How can a helical binder settle on a surface where hydrophobic side chains lie among hydroxyl groups and positive charges? That is the problem posed by a patch of strands and loops on the target, an arrestin-like N-terminal domain-containing protein from Amniota.

Target sequence: MSMVRSIELVLPKDAVYLAGSNLKGQVILTLNSTLVDPVVKVELVGRGYVEWNEEIGASRDYSREVICNNKADYVHKTKTFPVQDNWLSAGSHTFDFHFNLPPRLPSTFSSKTGHISYFIQASCMGREHILAKKRTYLLIQGTSDFHPDQSFQVPRGRWGGGERGPRELPGCQQLPSPEDSQKVATNQARN

Starting minibinder, 63 residues: DDELEDEIEEAEFFIMLVAQQLIQLIKSGGKSSPEEIKDKLKQLAEKIRRLIRLLEERRRQQQ

Computed backbone of the complex, before any changes:
């Protein structure tokens, strides 16, 4: 017998969005009981992730395989809905929202080693924990000429010669680089 | 639990996305190179393997 019966996201049926466009939708929250001091919010999140293997060692006979990764954040917008008198009665509540998509975003993308994903997430929080959440993934058509595989190019070869990690990713130099997971030399070492 | 379900949902999304991309490669007049189609098939296989690992993890958590 949870306080929240359901939380739903309503978005247009054709879910391809151009970078720079406006995204509109609704959050429909259905409650079994009154919530006091609820936080109802919706987030737009866009991020990239790439993962690859490198071998560390002098030869293949005694080397280790290590998983390396990199991450990027492209957008994170949050809207918190105002709640009259800080309580919501049992029943159905509808919250309209919109987001202006940034004009420069990479397209939704998947490769063997990584991806770029976008989603809308609605959540309802009580005093100390999330009571319900719902996520819906988006297809974004970007306005830049990123070649998504090239944005997250993995290291060449298993042994990595004198260079460790990607040399330089065209179109990704301006993106924030997440913390490298474990390699000191993965930041495009230059001899 | 909730984090695992988020990962399962993400994996399902990417399986669908990669499958749609494969269909578009095939429909592009049949002129897509066999290498492009092979690469997309490998991507699809990897996304499916990820989903299988996540579903097996969910099964273990329910025991």

All structures and outcomes come from a predictive model and its scoring of the interface, and none is confirmed by experiment. Mutations are made on the best design so far, and residues belong to the binder unless marked as the target's.

Q: What does E10W/Q43I, with a mutation on each of helices 1 and 2, do to the starting design?

A: It ranks far worse. E10 originally forms a salt bridge with target R47 and lies against target Y137, while Q43 meets target S111 and K112. The mutant cannot be placed reliably, and neither mutation can be blamed alone.

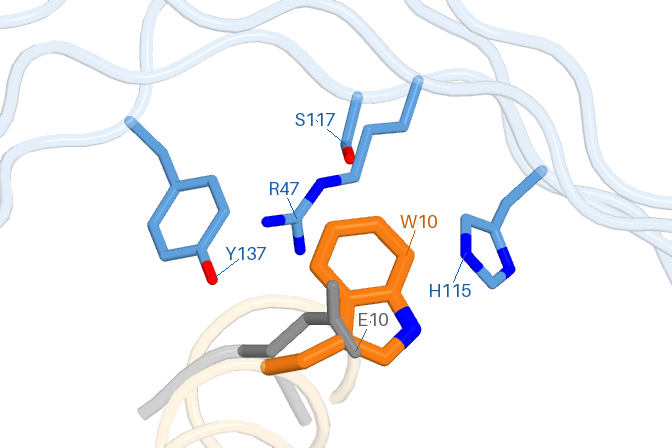
E10W is shown with the old side chain in gray, the new one in orange, and target R47, H115, S117 and Y137 in blue. Dashes in these pictures mark polar contacts in a single prediction; the text counts only contacts that most of the models share.

Q: How does E9L/E10Y, which removes two acids from helix 1, fare?

A: It is far inferior by the score. Beforehand, E9 only grazes target R135 and Y137, while E10 pairs with target R47. Afterward, no dependable arrangement emerges. A bulky aromatic at position 10 may fit poorly, though neither mutant tests that separately.

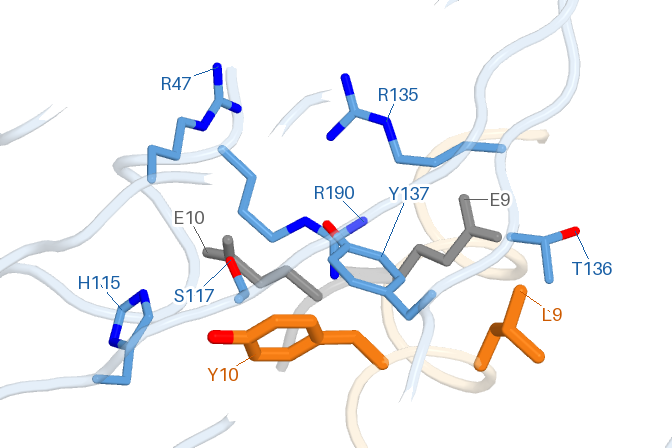
E9L/E10Y is shown near target R47, H115, R135 and Y137.

Q: What follows from K40M on helix 2?

A: It ranks about the same and is not kept. Neither lysine nor methionine here touches the target consistently. Contacts shift elsewhere, with L17 reaching target F109 and Q43 leaving target K112, to no net effect.

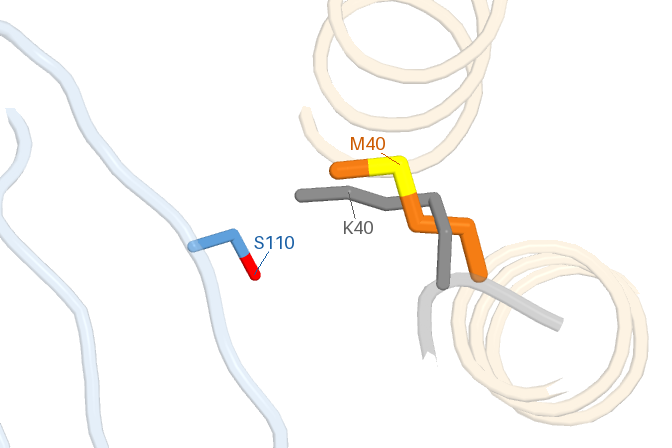
K40M is shown with target S110.

Q: How does F14Y, which adds a hydroxyl to a helix 1 ring, compare?

A: It underperforms in silico. F14 rests against target S110, H115 and S117, whereas the tyrosine mutant has no convincing placement. The hydroxyl may crowd this spot or be buried without a partner.

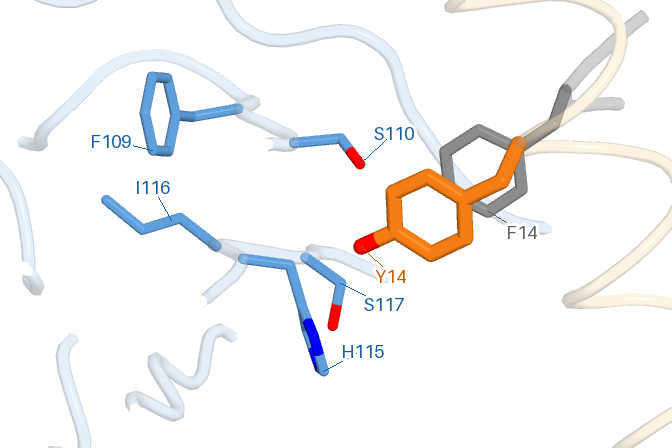
F14Y is shown beside target S110, H115 and S117.

Q: What happens when D6Y/K42A removes a charge from each helix?

A: The mutant is less likely to bind, by the model. Y6 still lies against target R135 but loses the aspartate's salt bridges to target K133 and R135, while A42 keeps contact with target K112. The lost charge pairing is a plausible cause, despite a new bridge from E9 to target R135.

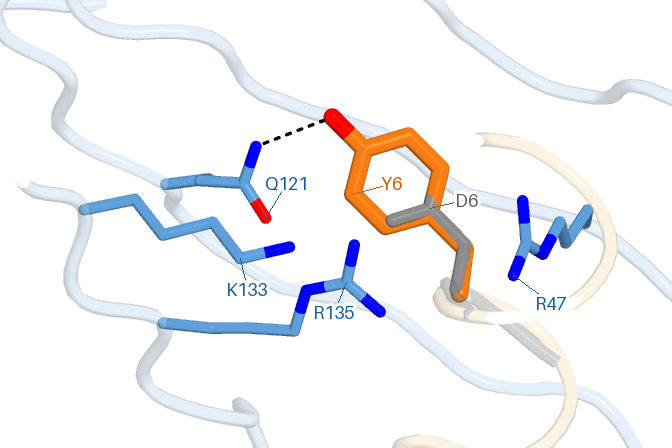
D6Y is shown near target K133 and R135, with the old binder laid onto the new pose.

Q: Where does F13L/Q43V, with aliphatic side chains on both helices, rank?

A: It ranks far worse. The F13 ring normally spans target T108, Y137 and L139, and the model cannot dock the mutant with confidence. Leucine may cover that patch poorly, but the change at position 43 could also contribute.

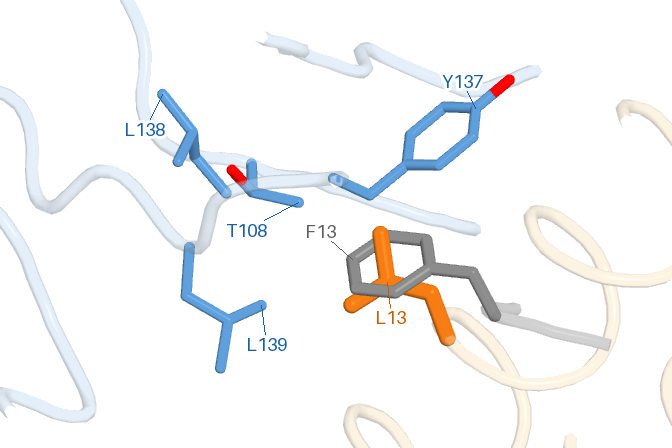
F13L is shown against target T108, Y137 and L139.

Q: What does the helix 2 charge reversal K42D do?

A: It is about level by the score and is set aside. K42 leans on target K112, while D42 makes no lasting contact despite its complementary charge. That contact appears dispensable.

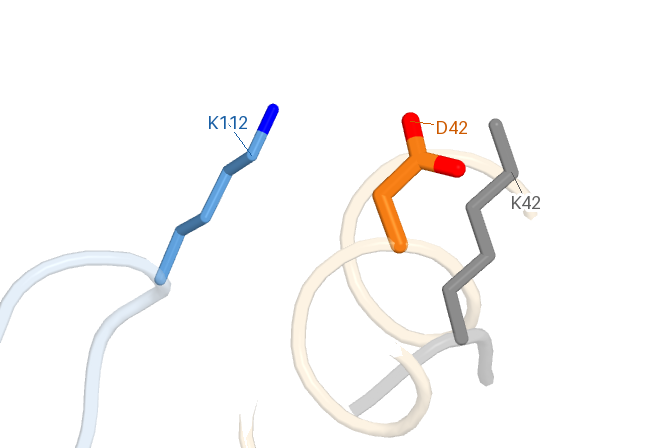
K42D is shown with target K112.

Q: How does F13V/Q43M perform?

A: It is inferior by the score. V13 retains target Y137 and L139 but loses target T108, which L17 now reaches. M43 gives up the glutamine's contacts and only brushes target S110. Reduced coverage at position 13 may matter, though the contacts do not explain why this pair suffers less than F13L/Q43V.

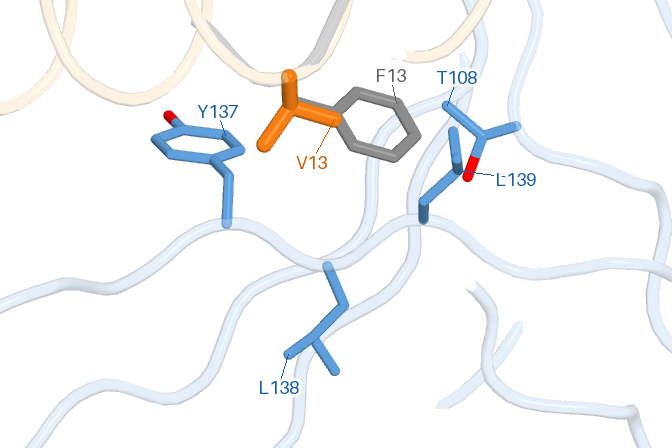
F13V is shown near target T108, Y137 and L139, with the old binder superimposed on the new pose.

Q: What comes of F14L on helix 1?

A: It outperforms the start in silico and becomes the best design so far. Where phenylalanine touches target S110, H115 and S117, leucine keeps only H115, and nearby L17 gains target T108 and S110. The smaller side chain may let the next helical turn settle closer, a reading that also fits F14Y.

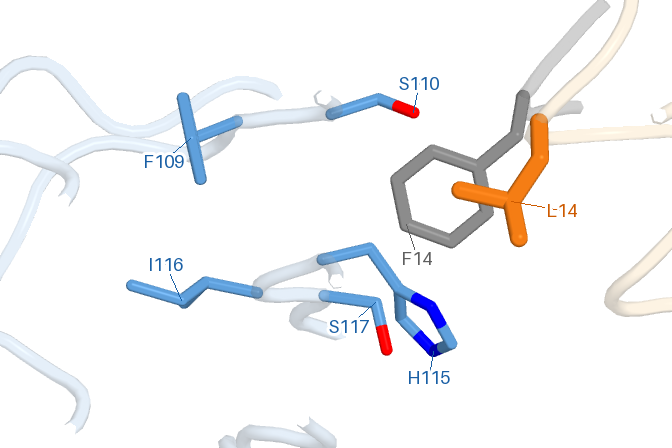
F14L is shown beside target S110, H115 and S117.

Q: With L14 in place, how does D6N/F13L on helix 1 fare?

A: It is far less likely to bind, by the model, and yields no trustworthy complex. Asparagine lacks the charge that D6 offers target K133 and R135, and leucine lacks the ring that covers target T108, Y137 and L139. Either loss could be responsible.

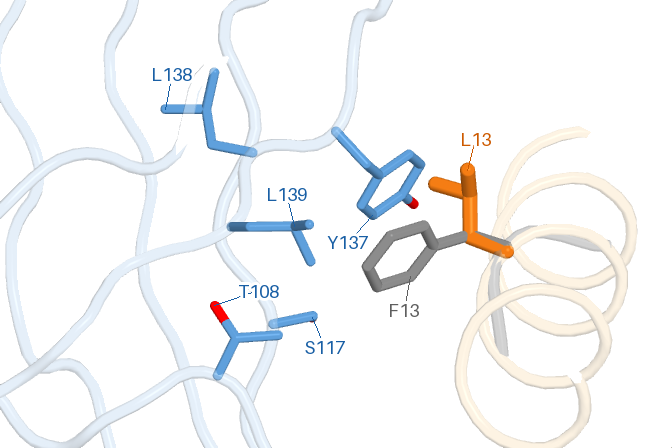
F13L is shown near target T108, Y137 and L139, with the mutant laid onto the earlier design's pose.

Q: What is the effect of E9Q, an acid-to-amide change on helix 1?

A: It ranks better and is carried forward with L14. E9 only skims target R135 and Y137, whereas Q9 sits against both and hydrogen bonds to the backbone of that arginine. Unlike a carboxylate, an amide can donate a hydrogen bond, which may suit this strand.

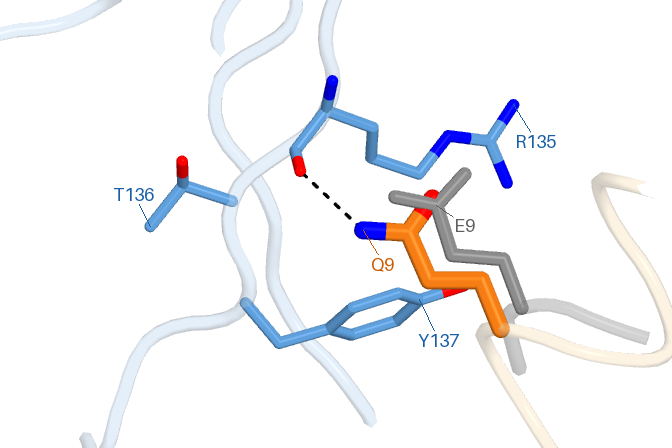
E9Q is shown along target R135, T136 and Y137.

Q: How does L14F/K47R, which enlarges a side chain on each helix, compare?

A: It underperforms in silico. F14 regains target S110 and S117, and R47 on the binder hydrogen bonds to target S110, which lysine hardly reaches. More contacts need not mean a better fit. Given the result of F14L alone, the restored ring is the likelier cause.

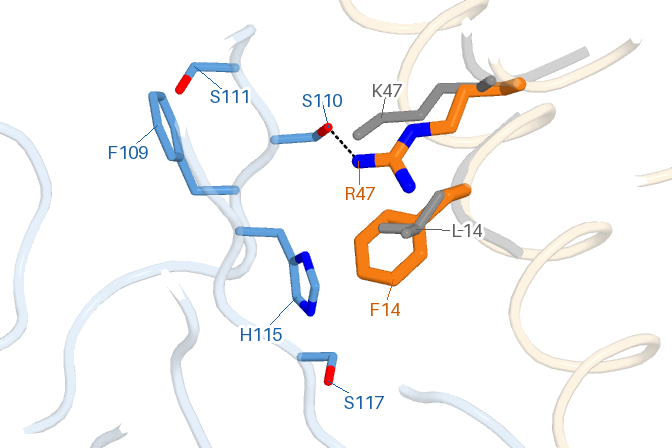
L14F/K47R is shown near target S110, S111, H115 and S117.

Q: What happens with E10L/L17F, two turns apart on helix 1?

A: The mutant is superior by the score, and both mutations are kept. E10, by now without its salt bridge, touches only target Y137, and L10 adds target H115. F17 keeps the leucine's contacts with target T108 and F109 and adds target S110 and L139. A broader hydrophobic face probably helps, but the credit cannot be divided.

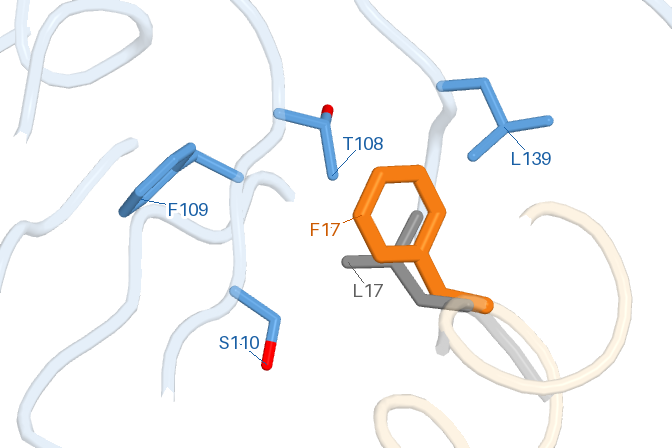
L17F is shown against target T108, F109, S110 and L139.

Q: How does S32T/Q43L, in the binder's loop and helix 2, perform?

A: It performs about equally in silico and is not adopted. Position 32 has no stable target contact either way. L43 still touches target S111 but loses target K112 and the hydrogen bonds to target S110 and the S111 backbone, so those bonds seem replaceable.

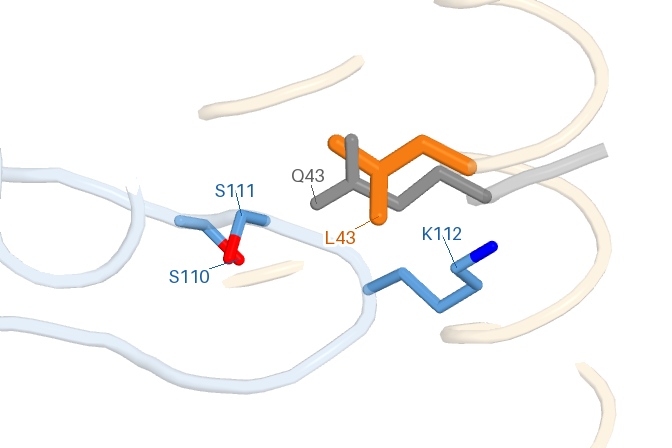
Q43L is shown beside target S110, S111 and K112.

Q: What does D2E, which lengthens an acid early in helix 1, do?

A: It ranks about the same, and D2 stays. The salt bridge to target K133 gives way to glancing contact with target I130 and K133, suggesting that this peripheral pairing adds little.

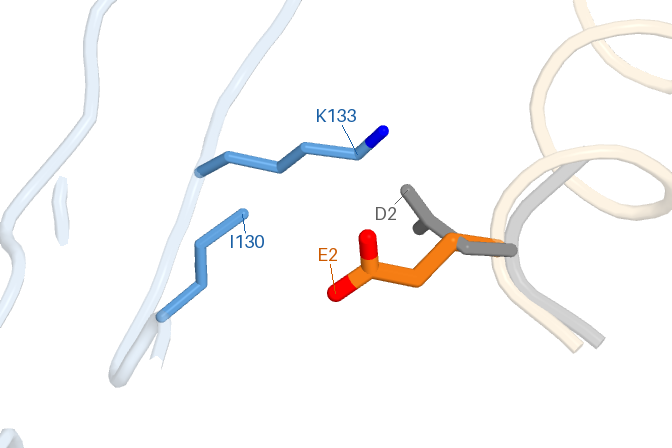
D2E is shown near target I130 and K133.

Q: How does K42D fare on the present background?

A: It is about as likely to bind, by the model, and K42 stays. Lysine and aspartate each make only faint contact with target K112, so charge here seems unimportant.

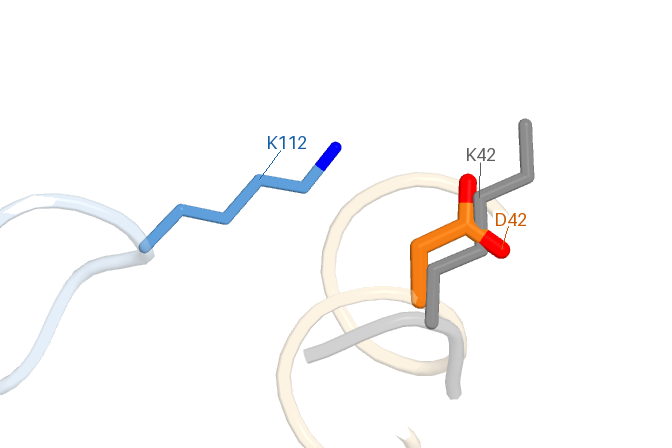
K42D is shown beside target K112.

Q: What results from F17Y/K47A, which adds a hydroxyl on helix 1 and trims a helix 2 side chain?

A: It ranks far worse. Y17 keeps the ring's contacts and adds a hydrogen bond to the backbone of target T108, while A47 loses the lysine's bond to the backbone of target S111. The binder shifts, and Q43 loses its hydrogen bonds too. Either mutation could be unseating helix 2 from this loop.

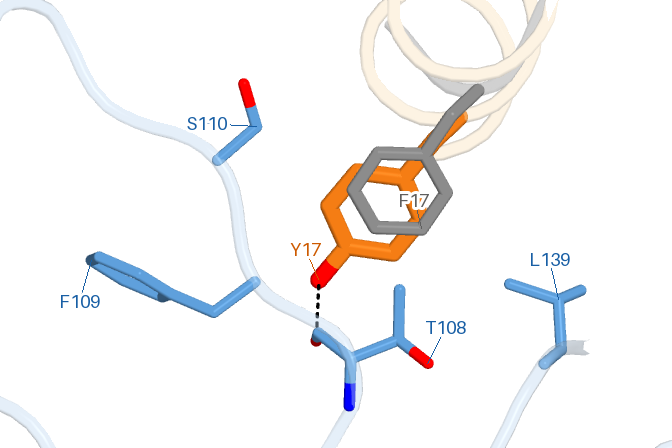
F17Y is shown against target T108, F109, S110 and L139.

The best design overall is E9Q/E10L/F14L/L17F, which ranks far better than the start and has a confidently predicted interface.

Final sequence: DDELEDEIQLAEFLIMFVAQQLIQLIKSGGKSSPEEIKDKLKQLAEKIRRLIRLLEERRRQQQ

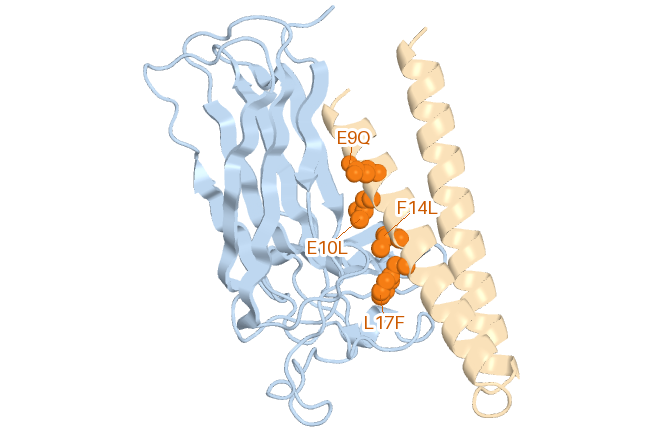
The final complex is shown with the target in pale blue, the binder in pale orange and the mutated side chains as orange spheres.

The predictions favor a hydrophobic face on helix 1: leucine at 10 against target H115 and Y137, phenylalanine at 13 over target T108, Y137 and L139, leucine at 14 against target H115, and phenylalanine at 17 on target T108, F109, S110 and L139. Beside it, they favor glutamine at 9 for the backbone of target R135 and aspartate at 6 for the charges of target K133 and R135. On helix 2, Q43 and K47 hydrogen bond to the target loop around S111, although leucine is tolerated at 43. The changes tried at 2, 32, 40 and 42 matter little.

The preferences for Q9 and L14 are the clearest, because single mutations isolate them. The predictions argue against aromatics at 14 and, on the less certain evidence of paired mutations, against large aromatics at 10, smaller side chains at 13, loss of the acid at 6, and tyrosine at 17 combined with alanine at 47.